# Fitting a nanobody to a bacterial thermal regulator

How can a binder cover exposed hydrocarbon while satisfying the charged and polar groups beside it? That is the problem posed by this mostly helical site on the bacterial lineage-specific thermal regulator protein, where valines and leucines lie among glutamate, lysine, arginine and glutamine. Nothing here is measured: the structures are computed, and every statement about binding is a prediction drawn from a modelled interface.

Target: MATENLEKEMNRGFLQLVILIVLETPMYGYMMMKNMQEKGAVIEESTLYPLMRRLESQGLLTSRWDTSENKARKYYQITEEGKVVRDKLADIVRKQFMLVEKLKGGDIK

Starting nanobody: DVQLQASGGGSVQAGGSLRLSCVASQNISDVFLMGWYRQVPGSQRERVALIFGGITVAAGSVEGRFTISRDNAKNSIYLQMNNLKPEDSAVYYCRAIHGNDYWGQGTQVTVSS

In silico complex, binder last:
Amino acid sequence: MATENLEKEMNRGFLQLVILIVLETPMYGYMMMKNMQEKGAVIEESTLYPLMRRLESQGLLTSRWDTSENKARKYYQITEEGKVVRDKLADIVRKQFMLVEKLKGGDIK
Amino acid sequence: DVQLQASGGGSVQAGGSLRLSCVASQNISDVFLMGWYRQVPGSQRERVALIFGGITVAAGSVEGRFTISRDNAKNSIYLQMNNLKPEDSAVYYCRAIHGNDYWGQGTQVTVSS
């Protein structure tokens, strides 16, 4: 309960990085949720779509419509600028992980 | 419409410095992604530096020499260019992305050996 709320707070920025990583390959929302779930990252639709729209408005994602299967599906993909941001954020996450390891006095639990 | 006005270009000898400025016609406080790009005739525009959420990234070719910064109070972003080389000669364009994609008109930088 309290741990679940804290986890959501810690994951907010991390989920944006995950989205940028996954969208190296163009995907629509359902594909993304399924792909992320298979890799152990579960995200609700109510969280995913607002994040994708925000990332698109910030220039980190682009989108296109595809109607080739009798349905209109909006595919998202990372932009070239998005790749720069993704790589920098990944480096920041790596450094944050290293800091946590340095500060721990004990073994992995 | 949103206008980006670039300035500060000019001619300088190798090893010199220039500071480019880009002033927006609208408040930029909510703009997440801004940057500087450059183009040599016959080539595609190349990314020089980006600024986003208080973070900056410079292209490898200019890392350590060029610094992007932003001043929201002046609706401006800047590119401080130090230790300039002839290969830095180009037209420099500022860019802002906030739903739409906005480009400045460019400012010429010429570095002589």

Numbering runs sequentially along each chain, with no antibody scheme. The binder's three variable loops are its CDRs.

At the start, F32 in CDR1 rests against target Q58 and L60. Target E81 meets binder L33 and L50, a hydrogen bond from framework Y37 and a salt bridge from R95. Framework R47 and the CDR2 residues L50, F52, I55 and V57 together cover target V84, V85 and K88. In CDR3, I97 touches target G59, and G99 hydrogen-bonds to target S57.

Each trial mutates the best design so far, the incumbent, and is compared with it. All mutations are in the binder.

## Trial 1: L33T, I55E, V57Q

What if three hydrophobic CDR residues turn polar?

Prediction: With L33T, I55E and V57Q, predicted affinity is far lower. The original side chains lie against target E81, V84 and K88, but the variant cannot be placed reliably. Lost hydrophobic cover is a plausible cause, though no single mutation can be blamed.

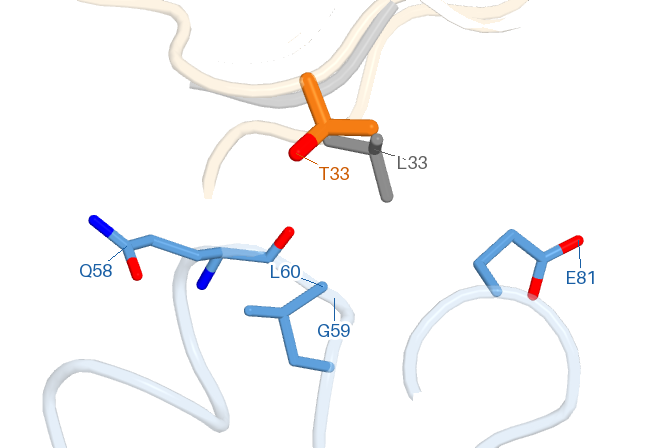
L33T overlaid on the earlier pose, with the old side chain gray, the new one orange, and target Q58, G59, L60 and E81 blue. Dashes in these pictures mark polar contacts in a single prediction; the description keeps to bonds found in a majority of the models.

## Trial 2: F52G

What does removing a CDR2 ring do?

Prediction: F52G comes out behind in the prediction. Phenylalanine touches target V85 and K88, whereas glycine keeps no lasting contact. Binder I55 gains target L89, apparently too little to make up for deleting a whole side chain.

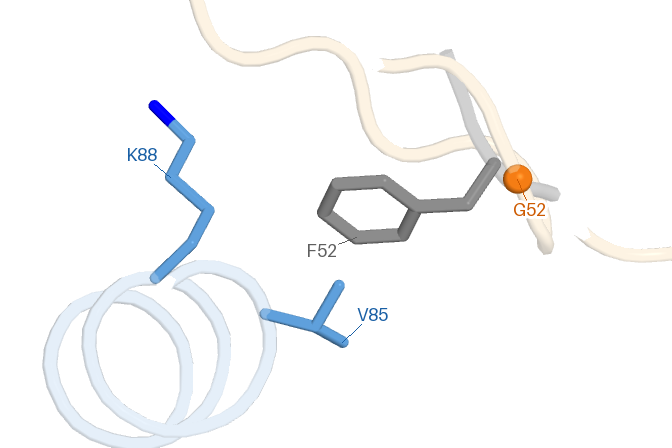
F52G beside target V85 and K88.

## Trial 3: F32Y, F52L, H98W

How does changing a ring in each CDR play out?

Prediction: The modelled interface improves with F32Y, F52L and H98W, and all are carried forward. Where histidine only grazes target S57, W98 spreads across R54, S57 and Q58. Y32 gives up target Q58 and L60, while L52 trades V85 and K88 for Q58.

Elsewhere, the backbone of binder V31 gains a hydrogen bond to target Q58, I55 reaches target L89, and I97 leaves target G59. The broad tryptophan ring may drive the gain, but this trial cannot apportion credit.

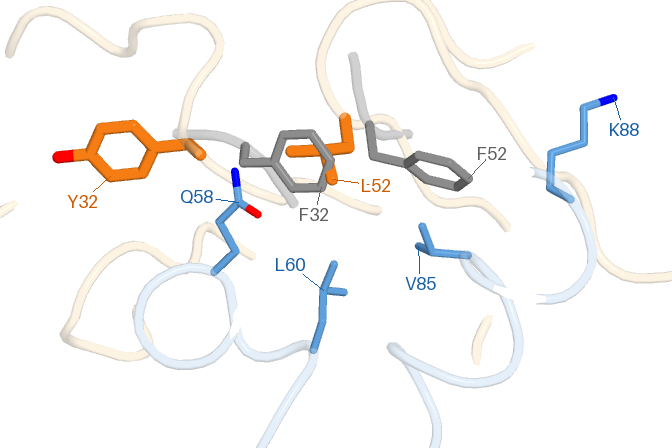
F52L and F32Y with target Q58, L60, V85 and K88.

## Trial 4: L52F, I55V, G99Y

What if phenylalanine returns to 52 while 55 shrinks and 99 grows?

Prediction: The L52F, I55V, G99Y variant is predicted to bind far more weakly. In the incumbent, L52 meets target Q58, I55 covers K88 and L89, and G99 bonds to the S57 backbone. No dependable arrangement emerges for the variant, so the cause stays open.

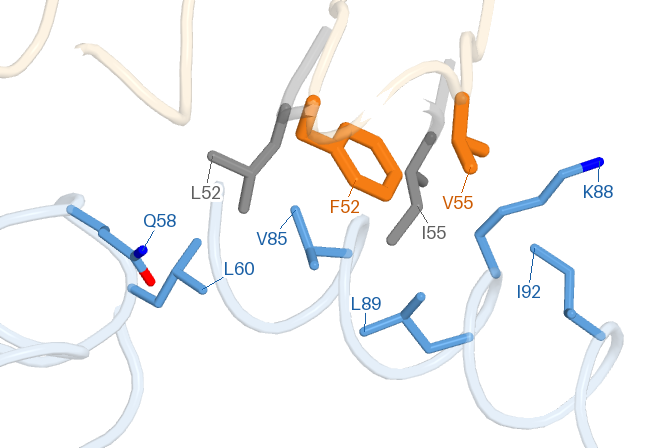
L52F and I55V near target Q58, L60, V85, K88, L89 and I92.

## Trial 5: L33I, V57G, R95Y

How do a leucine isomer, a deleted side chain and a removed charge combine?

Prediction: L33I, V57G and R95Y fall far behind in the prediction. They alter two partners of target E81, including its salt-bridging arginine, and remove the valine lying on target V84 and K88. The new contacts are uncertain, and the effects cannot be separated.

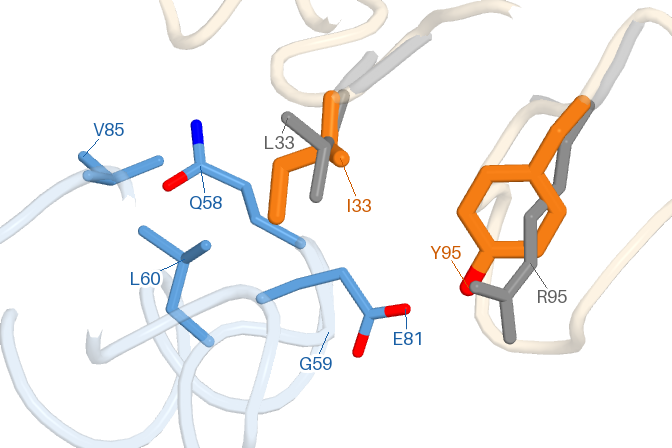
L33I and R95Y overlaid on the earlier pose, near target Q58, L60, E81 and V85.

## Trial 6: L50I

Does moving one methyl group in CDR2 matter?

Prediction: L50I makes the modelled interface deteriorate sharply. Leucine fits against target E81 and V84, while the isoleucine variant finds no convincing position. The two are similarly hydrophobic, so the likely trouble is shape, as isoleucine branches closer to the backbone.

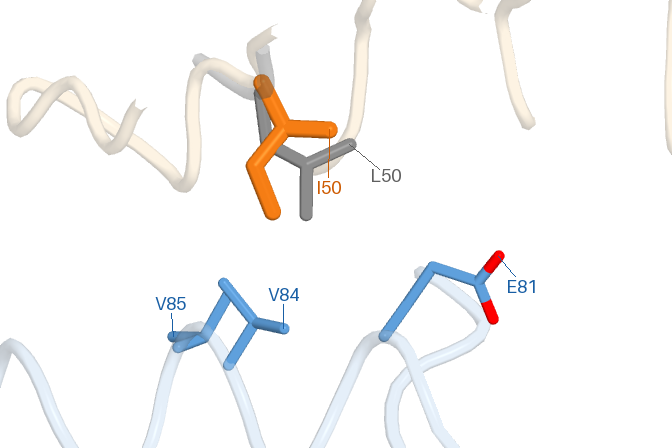
L50I superimposed on the earlier pose, beside target E81, V84 and V85.

## Trial 7: I55L, R95Y, G99E

What if CDR3 becomes more negative while 55 changes shape?

Prediction: Predicted affinity is much lower for I55L, R95Y and G99E. The replaced residues engage target K88 and L89, E81, and S57 respectively, and their successors cannot be located with confidence. Losing the charge pair with E81 may contribute.

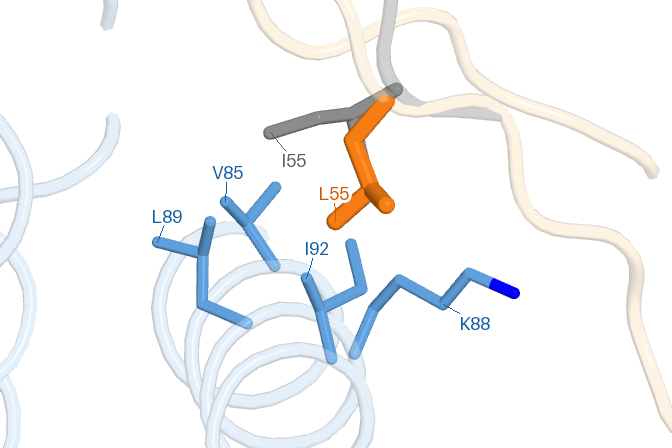
I55L overlaid on the earlier pose, near target V85, K88, L89 and I92.

## Trial 8: V31D

How does an extra acid in CDR1 fare?

Prediction: V31D is predicted to bind more tightly and becomes the incumbent. Valine offers only a backbone hydrogen bond to target Q58. Aspartate keeps it and adds a salt bridge to target R54, which probably explains the gain.

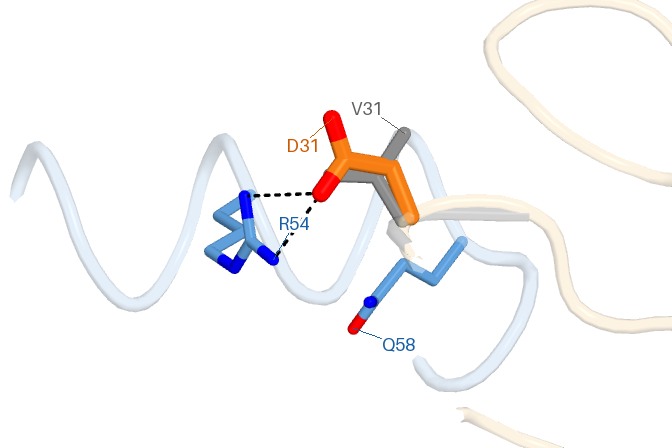
V31D with target R54 and Q58.

## Trial 9: W98D

What about another aspartate near target R54, this time in CDR3?

Prediction: W98D lowers predicted affinity. Tryptophan covers target R54, S57 and Q58, but aspartate merely brushes S57. The incumbent's salt bridge from binder R47 to target E81 also disappears. Broad surface seems more useful here than negative charge.

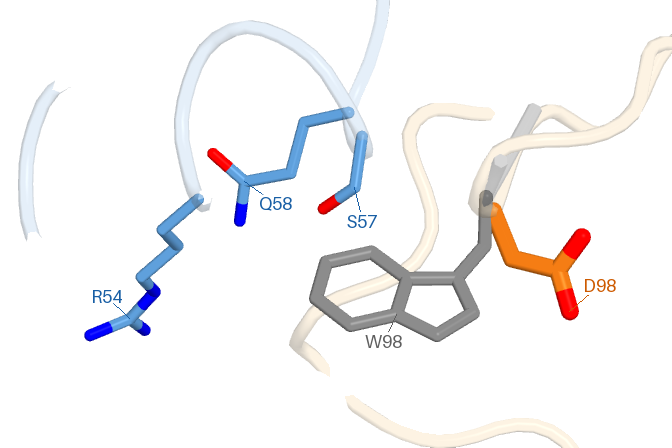
W98D beside target R54, S57 and Q58.

## Trial 10: L33F

What does an aromatic ring do at 33?

Prediction: L33F leaves predicted affinity about the same and is not kept. The ring retains leucine's contact with target E81 and adds L60. Binder L52 gains target L60 and V85, while binder L50 exchanges E81 for V85. Additional contacts need not make a better interface.

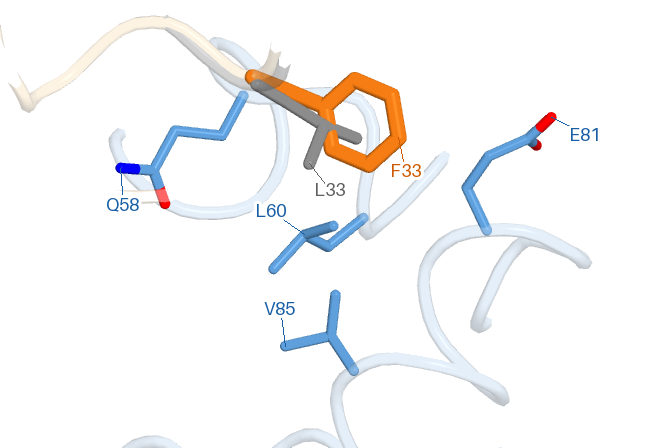
L33F among target Q58, L60, E81 and V85.

## Trial 11: R95L

Can leucine stand in for the CDR3 arginine?

Prediction: With R95L, the modelled interface deteriorates. Leucine makes no persistent contact in place of the salt bridge to target E81, and binder R47 loses its own bridge too. Hydrocarbon presumably cannot replace a positive partner for this carboxylate.

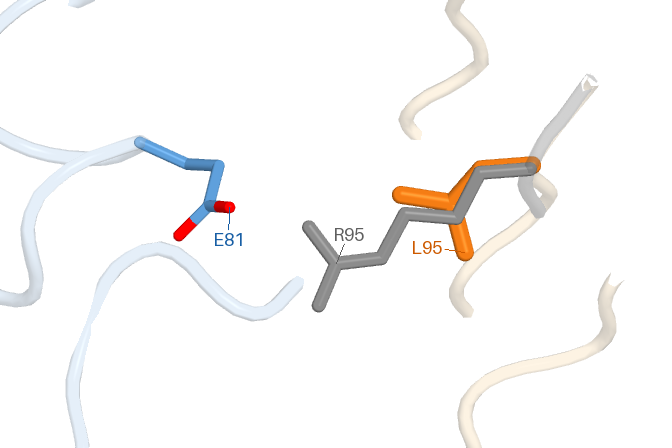
R95L and target E81.

## Trial 12: R95Y

How does tyrosine at 95 behave on its own?

Prediction: R95Y comes out far behind in the prediction. Despite its hydroxyl, tyrosine holds neither target E81 nor anything else, and binder I97 regaining target G59 does not compensate. This mutation could account for much of the loss in trials 5 and 7.

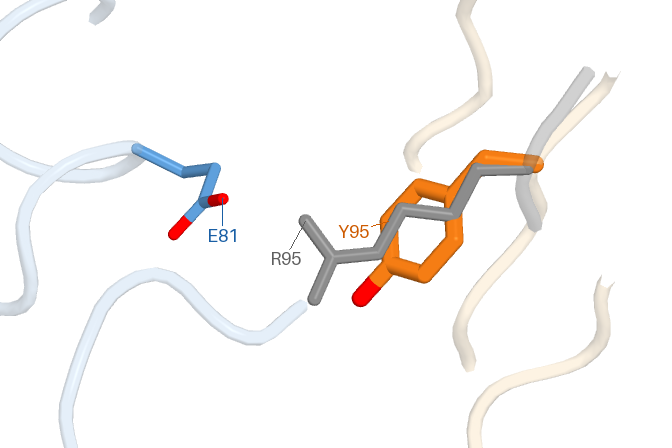
R95Y shown with target E81.

## Trial 13: L33I

And isoleucine alone at 33?

Prediction: L33I is predicted to bind much more weakly. Leucine sits against target E81, whereas isoleucine only skims Q58, L60 and V85, and the bridge from binder R47 to E81 is lost. Since the larger phenylalanine is tolerated, branching near the backbone is a likelier problem than size.

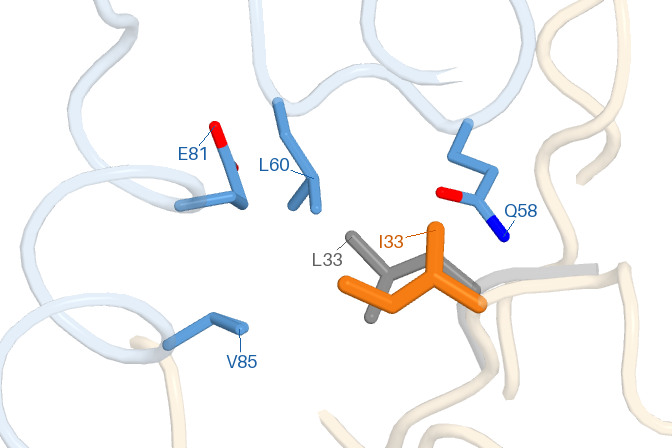
L33I near target Q58, L60, E81 and V85.

## Trial 14: R95N

What happens with a small polar amide at 95?

Prediction: R95N gives far lower predicted affinity. The arginine that pairs with target E81 is gone, and the model yields no trustworthy complex. Asparagine can donate hydrogen bonds, but probably lacks the reach and charge needed here.

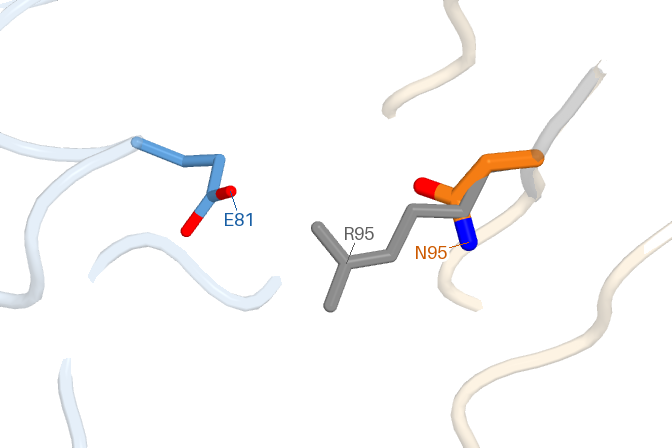
R95N overlaid on the earlier pose, with target E81.

## Trial 15: D30Y, L52M, I97T

What follows from changing several neighbours of target Q58?

Prediction: D30Y, L52M and I97T together come out behind in the prediction. Y30 loses aspartate's faint touch on target Q58, M52 keeps Q58 and adds L60, and T97 meets Q58 as isoleucine does. These modest shifts do not explain the decline.

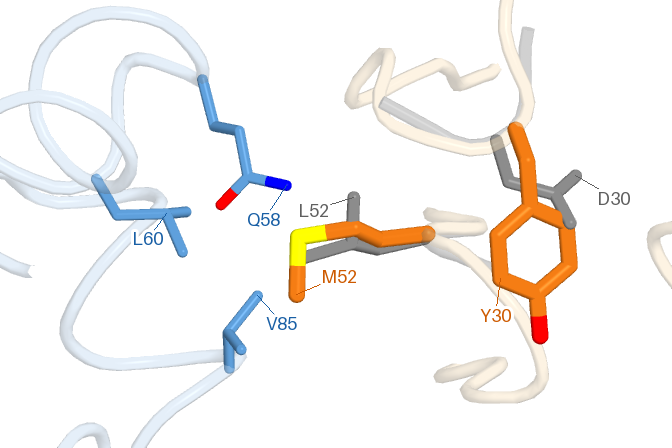
L52M and D30Y with target Q58, L60 and V85.

## Trial 16: G99A

What does adding a methyl group at 99 change?

Prediction: G99A is roughly level in the prediction, so glycine stays. Both residues make the same backbone-to-backbone hydrogen bond with target S57, which suggests that the methyl neither helps nor obstructs.

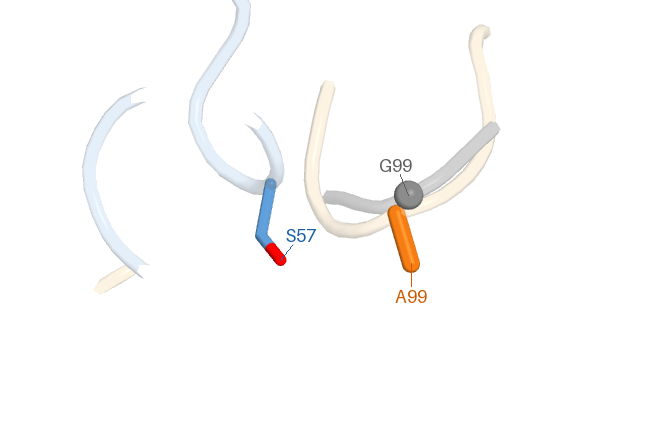
G99A beside target S57.

## Trial 17: M34K

What if a CDR1 methionine becomes lysine?

Prediction: Predicted affinity is higher with M34K, which joins the incumbent. Neither residue makes sustained contact with the target, so the contacts offer no explanation. An indirect effect on loop shape or overall charge is possible.

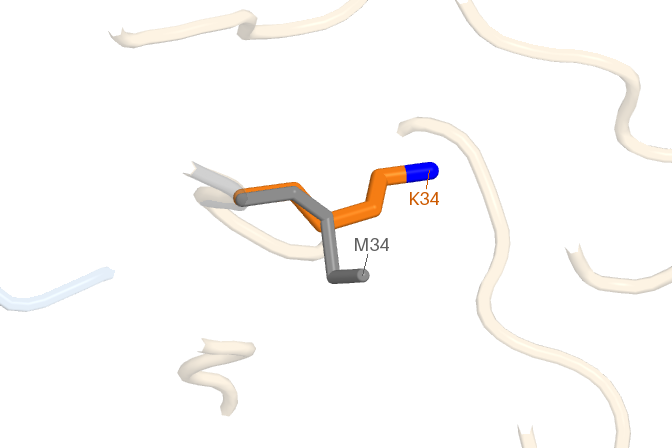
M34K, with no target residue close enough to be drawn.

## Trial 18: R95Y

Does tyrosine at 95 behave differently with K34 present?

Prediction: R95Y again makes the modelled interface deteriorate severely. The salt bridge from 95 to target E81 vanishes, and tyrosine finds no stable partner. The added lysine apparently cannot substitute for a charge placed directly at E81.

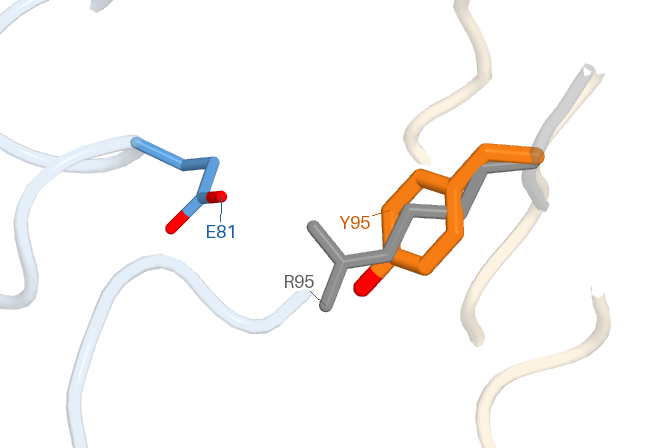
R95Y in relation to target E81.

## Trial 19: L33P, L50R, L52F

What if three leucines become proline, arginine and phenylalanine?

Prediction: The L33P, L50R, L52F variant is predicted to bind far more weakly. The leucines collectively meet target E81, V84 and Q58, but where their replacements sit is unresolved. Proline may distort CDR1, or arginine may crowd position 50, though neither is tested alone.

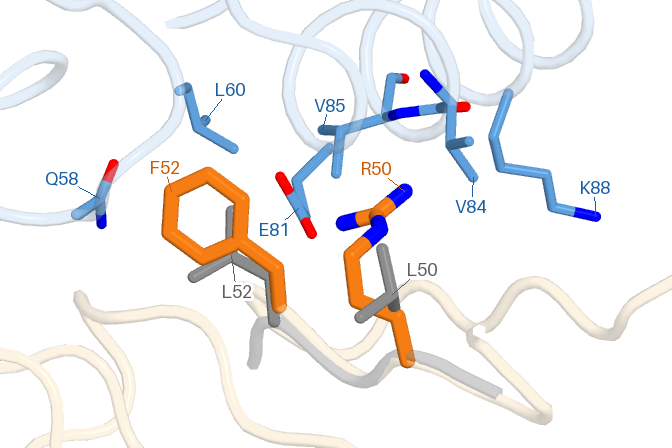
L50R and L52F overlaid on the earlier pose, near target Q58, L60, E81, V84, V85 and K88.

## The resulting design: V31D, F32Y, M34K, F52L, H98W

The best design overall comes from trial 17 and includes the mutations of trials 3 and 8. Its predicted affinity is far higher than the starting nanobody's, and its interface is modelled with confidence.

Final nanobody: DVQLQASGGGSVQAGGSLRLSCVASQNISDDYLKGWYRQVPGSQRERVALILGGITVAAGSVEGRFTISRDNAKNSIYLQMNNLKPEDSAVYYCRAIWGNDYWGQGTQVTVSS

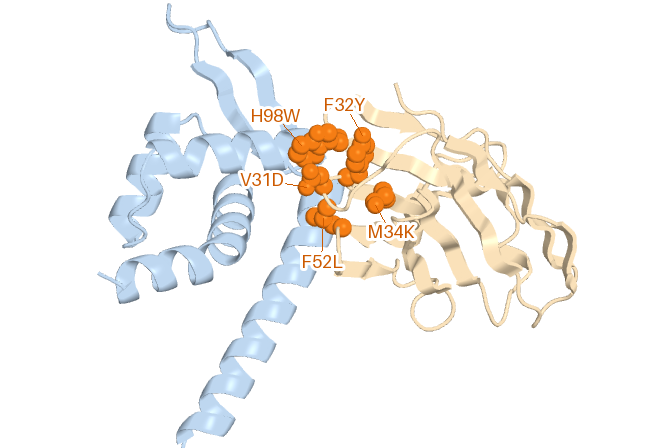
The whole final complex, with the target pale blue, the binder pale orange and the side chains that differ from the start as orange spheres.

## What does this target want from a binder?

The predictions favor well-placed complementary charges. Target E81 takes salt bridges from binder R95 and R47 and a hydrogen bond from Y37, and every replacement tried for R95 loses ground. Target R54 pairs with aspartate at binder position 31.

Around these pairs, they favor nonpolar side chains of suitable shape. Leucine suits binder positions 33 and 50, with phenylalanine about as good at 33. Binder I55 and V57 cover target V84, K88 and L89, though neither is tested alone. The stretch at target R54, S57 and Q58 is served by a broad tryptophan at 98, with L52 and I97 against Q58. Glycine or alanine at 99 preserves the backbone bond to S57, and lysine at 34 helps for unclear reasons.

The predictions argue against putting a neutral residue at 95, using isoleucine at 33 or 50, reducing 52 to glycine, exchanging W98 for aspartate, or making 33, 55 and 57 polar together.